# Fitting a nanobody to a SnoaL-like protein

How does a binder grip a surface that offers so few large side chains? The target is a SnoaL-like domain-containing protein from Actinomycetospora, and the site spans two helices and nearby loops where glycine, alanine and proline lie among larger hydrophobic and charged residues. All structures and binding outcomes here come from computation, and none has been measured.

Target sequence: MSSSEAVAVARRLYEGFAARDTAAIGAMLHPEVRVYQAGDLPWAGTYEGPAGVGEFLRALLGHVDPRVEIVDLFAAGDAVVQIGRSRGKALATGRPFDASEVHVLRIRDGLVARFEAFVDVAAFRRALS

Starting nanobody: QVQLQESGGGLVQAGGSLRLSCAASGTIDSNARMGWYRQAPGKEREFVATILSDGEAFYADSVKGRFTISRDNAKNTVYLQMNSLKPEDTAVYYCAVLQSLDFFKEYWGQGTQVTVSS

Folding the sequences together gives this model.
């Protein structure tokens, strides 16, 4: 798979997330997908398989209403890197957040096989408290 | 609430072909993804092929060009045409359905044995 094809797969994933389109998200998931969210957050940790992605999304969207703003999306070796921002409000508090983020994705067999998220945890913690 | 029944496995000589079928019964959402996995003795289950509701297909590198996945949405049935079979393809083949409207819940069949002799 070319680098441009891998970036296009990642872009489809972000479009699906923006629309809250679970069918579109599910279509992009490798059966062996793994999600990792770094940081001390209620949706942190490792989630395995498509059902694990569902658990990740339920945990995330159960706490915050994020909108991802992509600043840059590019191939770096066998990874696709997203640099951007996560903006929105915490559901329980109504407090806003505007957190810088980096996502590292790996595409295998034309599908998303790894999604690793690294964020400004303090920005989220301030909104959640 | 989704039940899957595979058929079409058997014994074949290297270079031969087999066609697997899997019929899904129960409630299937219109966006369900269908696919095939396999597990050889002493090995982990591995991805073989998947097909989206619109017919877009994805394959493991080990089977590209030899296997073709297809589906009949009216029958809720997925097929795997396996050509140019090798002894390394010997495995139990499992059908799977991914339901995105149920938080990506996966349903699995019981498996069908494919044995490729040299």
């Amino acid at each position: 798979m070319s680098s441009s094809e891998a970036v296009a797969v990642a872009r489809r994933l972000y479009e699906g997330f923006a629309a809250r389109d679970t069918a579109a998200i599910g279509a992009m998931l490798h059966p062996e997908v793994r999600v990792y969210q770094a940081g001390d957050l209620p949706w942190a940790g490792t989630y395995e398989g498509p059902a694990g992605v569902g658990e990740f999304l339920r945990a995330l969207l159960g706490h915050v209403d994020p909108r991802v703003e992509i600043v840059d999306l590019f191939a770096a070796g066998d990874a696709v890197v997203q640099i951007g921002r996560s903006r929105g409000k915490a559901l329980a508090t109504g407090r806003p957040f505007d957190a810088s983020e980096v996502h590292v994705l790996r595409i295998r067999d034309g599908l998303v096989a790894r999604f690793e998220a690294f964020v400004d945890v303090a920005a989220f913690r301030r909104a959640l408290s | 609430q989704v039940q899957l029944q595979e058929s079409g496995g058997g014994l074949v000589q290297a270079g031969g072909s087999l066609r697997l079928s899997c019929a899904a019964s129960g409630t299937i959402d219109s966006n369900a993804r269908m696919g095939w996995y396999r597990q050889a003795p002493g090995k982990e289950r591995e991805f073989v092929a998947t097909i989206l509701s619109d017919g877009e297909a994805f394959y493991a590198d080990s089977v590209k060009g030899r296997f073709t996945i297809s589906r009949d949405n009216a029958k809720n049935t997925v097929y795997l045409q396996m050509n140019s079979l090798k002894p390394e393809d010997t495995a139990v083949y499992y059908c799977a359905v991914l339901q995105s409207l149920d938080f990506f819940k996966e349903y699995w069949g019981q498996g069908t044995q494919v044995t490729v002799s040299s």

Numbering runs sequentially along each chain and follows no antibody convention. Replacements are always in the binder. Each mutant is made from, and compared with, the best design so far, called the incumbent.

## CDR3 and CDR1 at the helices

Problem: In CDR3, L98 packs against target P50 and S100 against target A23. What does L98→Y/S100→D do?

Solution: The pair is predicted to weaken binding, and the mutant has no reliable pose. A bulky ring or a charge beside these small nonpolar residues could be responsible, but the effects cannot be separated.

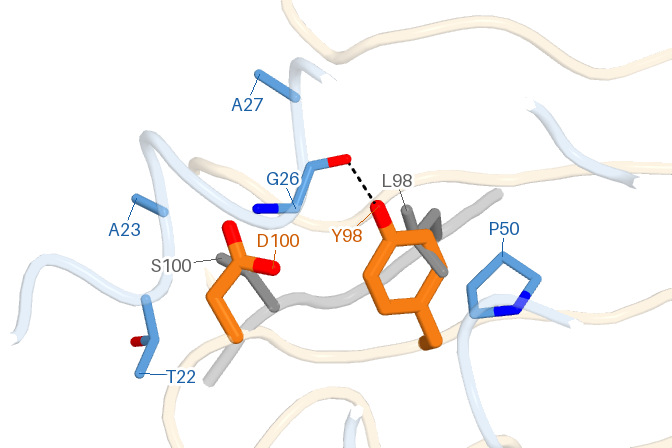
L98→Y/S100→D near target T22, A23 and P50, with old side chains gray, new ones orange and target residues blue. These views use one predicted model apiece and draw its polar contacts as dashes; the text goes by what most predictions agree on, which may be fewer bonds.

Problem: R33 in CDR1 hydrogen-bonds to the backbone of target G26 and L29. F104 in CDR3 nestles among target T22, I25, G26, L29, P50, V53, G54 and L57. How does R33→Y/F104→Y fare?

Solution: It is computed to be unfavorable, and its placement is uncertain. It removes arginine's hydrogen-bond donors and brings a hydroxyl to a largely nonpolar patch, and either might matter.

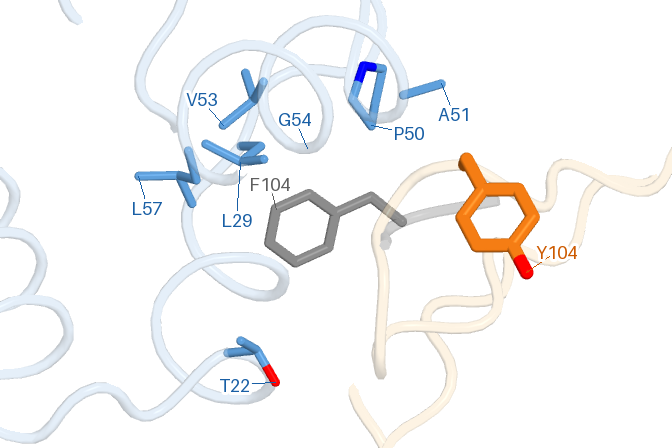
F104→Y, laid onto the earlier design's pose, near target L29, P50, V53 and L57.

Problem: Binder S100 rests on target A23. What follows from S100→G alone?

Solution: The model finds it damaging and settles on no clear binding mode. Glycine probably gives up the side-chain contact while making the loop more flexible.

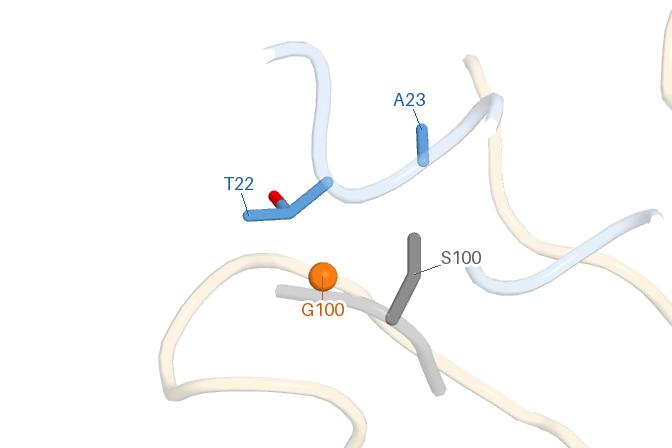
S100→G beside target T22 and A23.

Problem: Binder L101 only grazes target T22, while F104 lies between the helices. What about L101→M/F104→L?

Solution: The pair is predicted to be tolerated, with about the same result, so the incumbent stays. M101 makes no lasting contact, and L104 touches only target G26, V53 and G54. The pose shifts: binder F47 reaches target E32, binder T50 meets target P31, and the backbone of binder S100 hydrogen-bonds to target T22. Binder Y37, F47 and L52 lose target P31, D109 and A27, respectively. The gains may offset the losses.

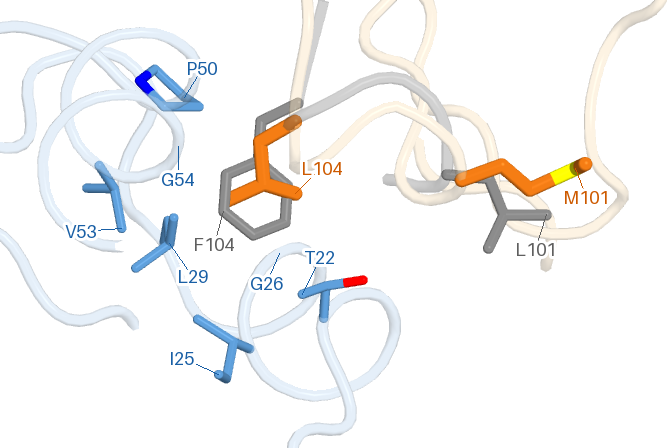
L101→M/F104→L with target T22, G26, V53 and G54.

## The CDR2 edge

Problem: Binder E56 forms a salt bridge with target R12. Can E56→Y stand in?

Solution: This replacement is predicted to weaken binding, leaving no dependable pose. Tyrosine cannot supply the negative charge, which seems useful in the starting arrangement.

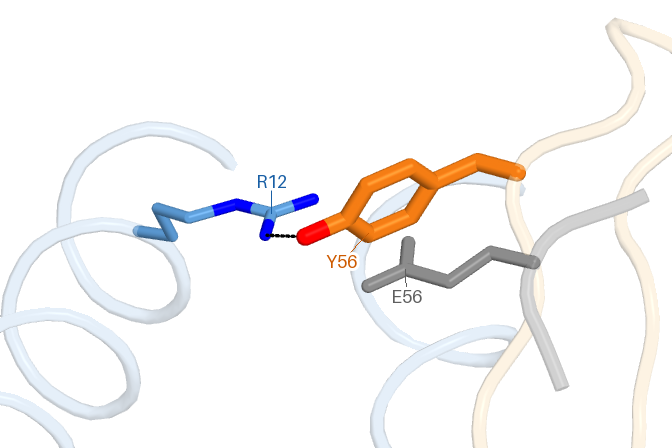
E56→Y near target R12.

Problem: Binder L52 lies against target A27. What is the effect of L52→Y?

Solution: The mutant is inferior by the score and cannot be placed with confidence. The longer, rigid ring may not fit where leucine meets the helix.

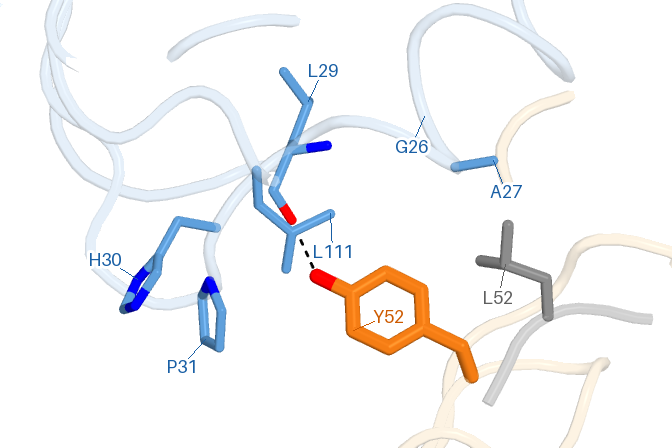
L52→Y near target G26, A27, L29 and P31.

## Along the first helix and the adjoining loop

Problem: Binder R33 bonds to the backbone of target G26 and L29, and binder S100 touches target A23. What happens with R33→H/S100→V?

Solution: The pair is predicted to strengthen binding and becomes the incumbent. In a shifted pose, H33 packs against target G26 and the backbone of V100 hydrogen-bonds to target T22. Binder F47 gains target E32, binder T50 gains target P31, and binder F103 gains target T22. The E56 salt bridge disappears, as do the contacts of binder Y37 with target P31 and binder F47 with target D109. A shorter residue at 33 and a loop-stiffening valine may suit the new seating, though neither can be credited alone.

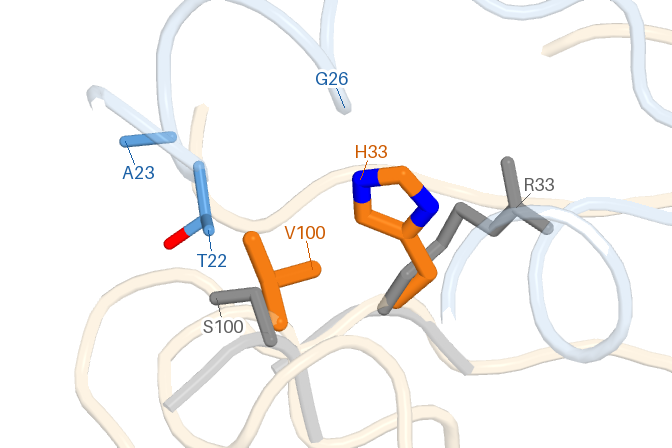
R33→H/S100→V by target T22, A23 and G26, with the old binder laid onto the new pose.

Problem: F58 in CDR2 leans on target L111, and the backbone of binder V100 bonds to target T22. How does F58→Y/V100→S compare?

Solution: It is computed to be highly unfavorable, with no trustworthy pose. Serine has the same backbone groups, so any cost at 100 more likely involves loop shape or packing. The added hydroxyl at 58 could equally be at fault.

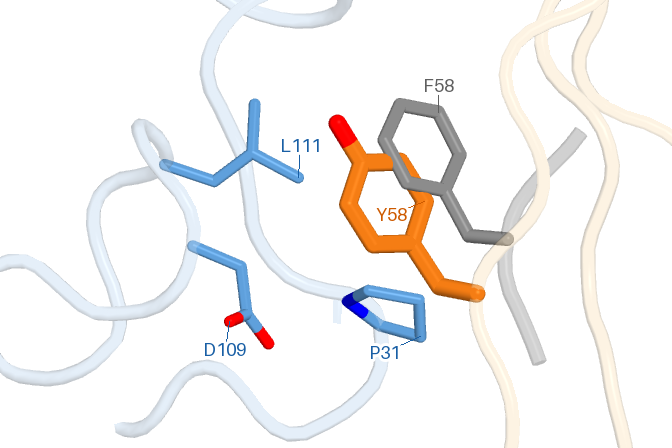
F58→Y near target P31, D109 and L111.

Problem: T50 in CDR2 touches target P31, and binder L98 now touches target P50 and A51. What comes of T50→R/L98→F?

Solution: Predicted binding weakens sharply, and no convincing complex forms. Both side chains grow, so crowding is plausible at either position.

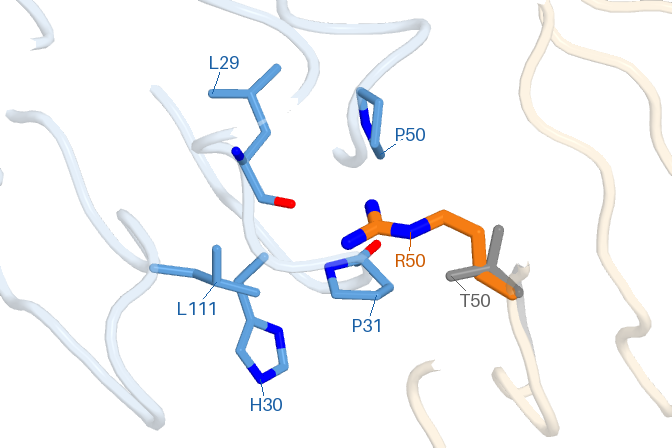
T50→R, laid onto the earlier design's pose, near target L29, H30 and P31.

## Around the second helix

Problem: Binder F103 packs against target T22, L57, R58 and L61, and its backbone hydrogen-bonds to that arginine. Binder F58 contacts target L111. What does F58→L/F103→I do?

Solution: The pair is predicted to be very damaging, and the pose becomes uncertain. Both residues stay hydrophobic, which suggests that shape matters too: leucine has less reach, and isoleucine branches next to the backbone.

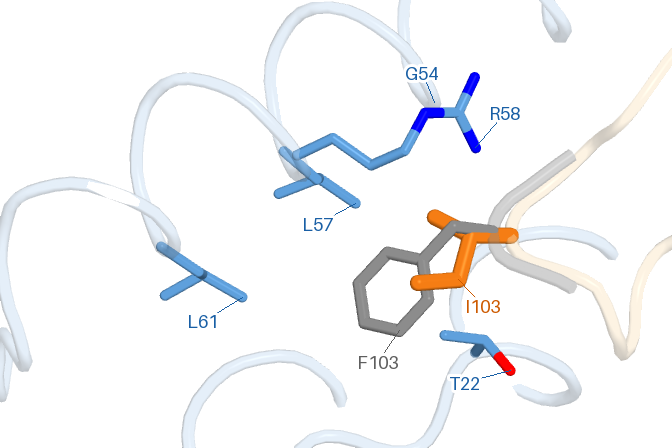
F103→I among target T22, L57, R58 and L61.

Problem: Binder F103 lies against target L57 and R58, while F104 covers the patch around target I25, G26, V53 and G54. What is the result of F103→W/F104→T?

Solution: It is far inferior by the score, without a well-defined pose. Threonine probably leaves the nonpolar patch underfilled, and tryptophan may be too large next door.

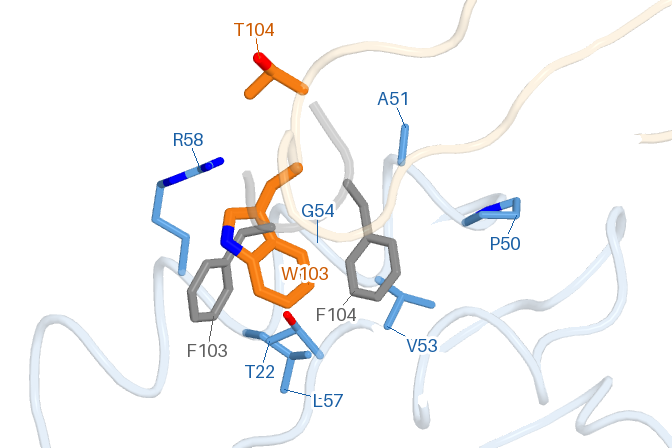
F103→W/F104→T near target V53, G54, L57 and R58.

Problem: Binder F104 occupies that same patch, and binder K105 just brushes target R58. How does F104→D/K105→Q fare?

Solution: The computed outcome is strongly unfavorable, and the model cannot settle the binder on the target. Burying aspartate among nonpolar groups is the likelier cause, although the glutamine is not tested separately.

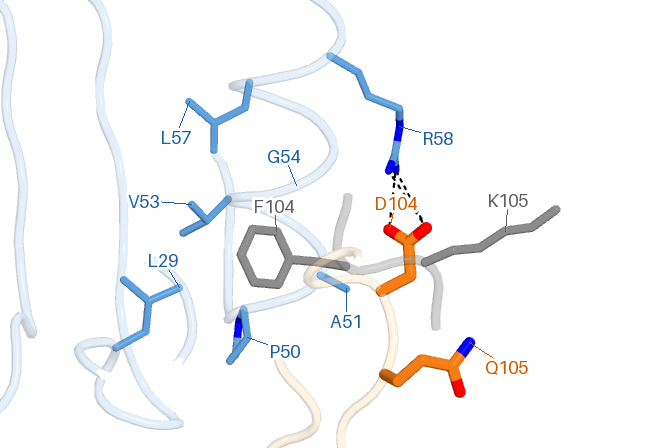
F104→D/K105→Q near target V53, G54, L57 and R58.

## Binder position 58 and the CDR3 flank

Problem: Binder F58 packs against target L111. What follows from F58→R?

Solution: This replacement is predicted to strengthen binding greatly and is carried forward. The arginine keeps the contact with target L111, adds target P31, and hydrogen-bonds to the backbone of target A27 and L29. Binder V100 also gains target A23. Arginine's hydrocarbon stem seems to preserve the packing while its guanidinium group reaches carbonyls at the end of the helix.

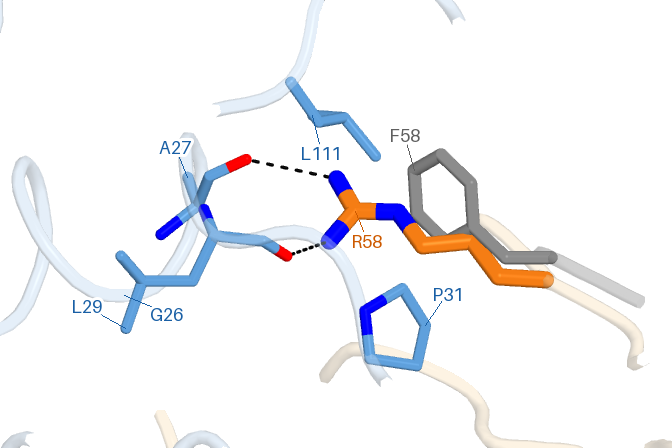
F58→R with target A27, L29, P31 and L111.

Problem: Binder F103 contacts target T22, L57, R58 and L61, with a backbone hydrogen bond to the arginine. Binder E106 rests on target A51. What about F103→L/E106→M?

Solution: The pair is predicted to be advantageous and becomes the incumbent. L103 keeps only its packing with target L57 and R58, M106 still touches target A51, and binder F104 loses target P50. Thinner contacts do not explain the gain. Methionine may suit the alanine better than a charged glutamate does, but neither replacement is isolated.

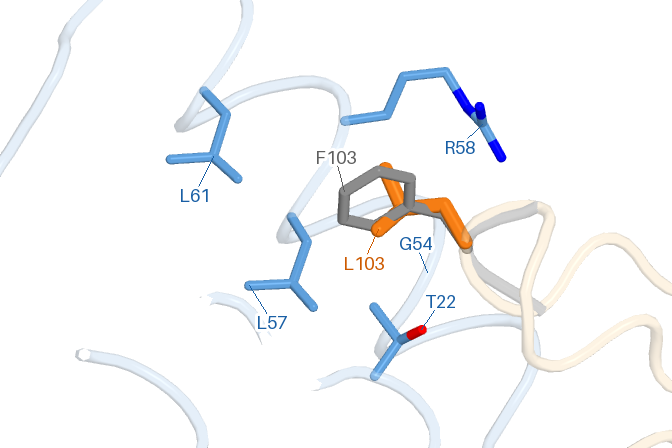
F103→L near target T22, L57, R58 and L61.

## The contacts across both helices

Problem: Binder H33 sits against target G26, and binder L103 against target L57 and R58. What is the effect of H33→Y/L103→Q?

Solution: The mutant is predicted to bind much more weakly and has no reliable placement. Tyrosine may crowd the helix, or glutamine's amide may be a poor partner for the target leucine.

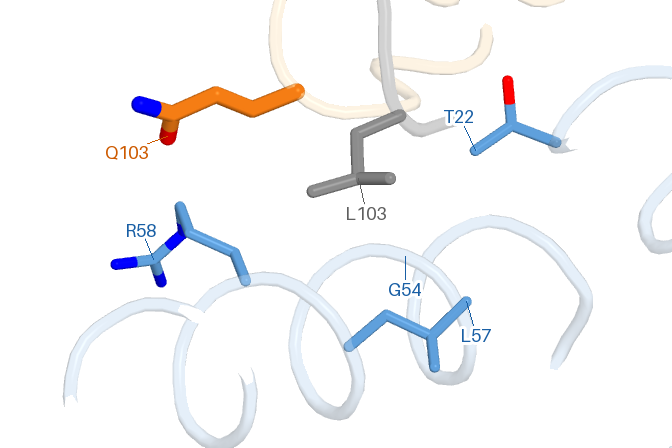
L103→Q near target G54, L57 and R58.

Problem: Binder R58 bonds to the backbone of target A27 and L29 and packs against target P31 and L111. Does R58→K do the same job?

Solution: The replacement is computed to be very damaging. Lysine keeps the packing and the positive charge but loses the backbone hydrogen bonds. Arginine's advantage therefore probably lies in the reach and geometry of its donors.

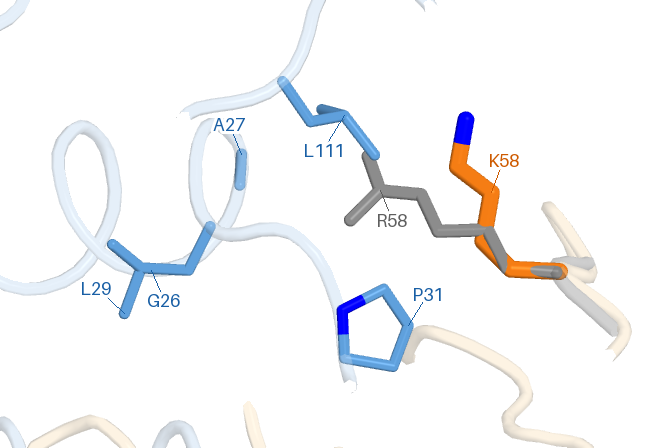
R58→K beside target A27, L29, P31 and L111.

Problem: Binder F104 contacts target T22, I25, G26, V53, G54 and L57. What does F104→W do?

Solution: It is predicted to weaken binding greatly. Tryptophan touches the same residues, and the backbone of binder D102 gains a hydrogen bond to target R58, but binder L103 loses target L57. The contacts explain little of so large a drop, though the bigger ring may displace the loop.

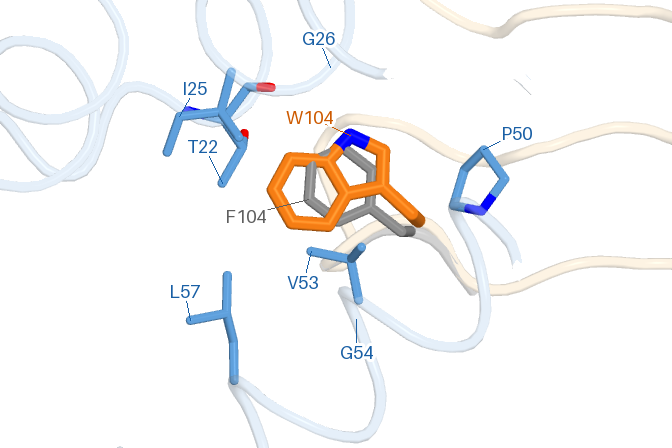
F104→W among target T22, I25, G26, V53, G54 and L57.

## What the target wants

The best design carries R33→H/F58→R/S100→V/F103→L/E106→M. It has a confidently modelled interface and is predicted to bind far better than the starting nanobody.

Final nanobody: QVQLQESGGGLVQAGGSLRLSCAASGTIDSNAHMGWYRQAPGKEREFVATILSDGEARYADSVKGRFTISRDNAKNTVYLQMNSLKPEDTAVYYCAVLQVLDLFKMYWGQGTQVTVSS

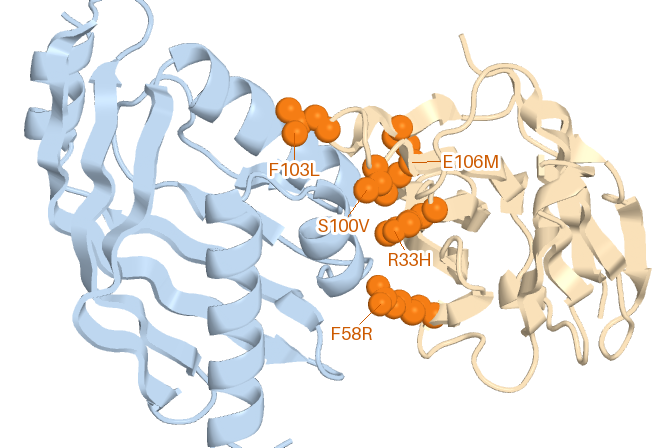
The final complex, with the target pale blue, the binder pale orange and side chains that differ from the start as orange spheres.

The predictions favor two anchors. Arginine at binder 58 bonds to the backbone of target A27 and L29 while packing against target P31 and L111, and lysine is no substitute. Phenylalanine at binder 104 fills the nonpolar patch between the helices. Leucine there is tolerated in an earlier paired mutant, whereas tryptophan is computed to be damaging, as are pairs containing tyrosine, threonine or aspartate.

Around these anchors, the models favor moderately sized, mostly nonpolar binder residues: H33 on target G26, L52 on target A27, L98 on target P50 and A51, V100 along target T22 and A23, L103 on target L57 and R58, and M106 on target A51. Support for most of these comes from paired replacements, so their individual worth is uncertain. Binder N31 on target A23 and framework F47 on target P31 complete the interface but are never varied.

The predictions argue against glycine at binder 100 and tyrosine at 52. Less directly, they discourage larger rings at 33 and 98, and polar or charged groups on the hydrophobic face of CDR3.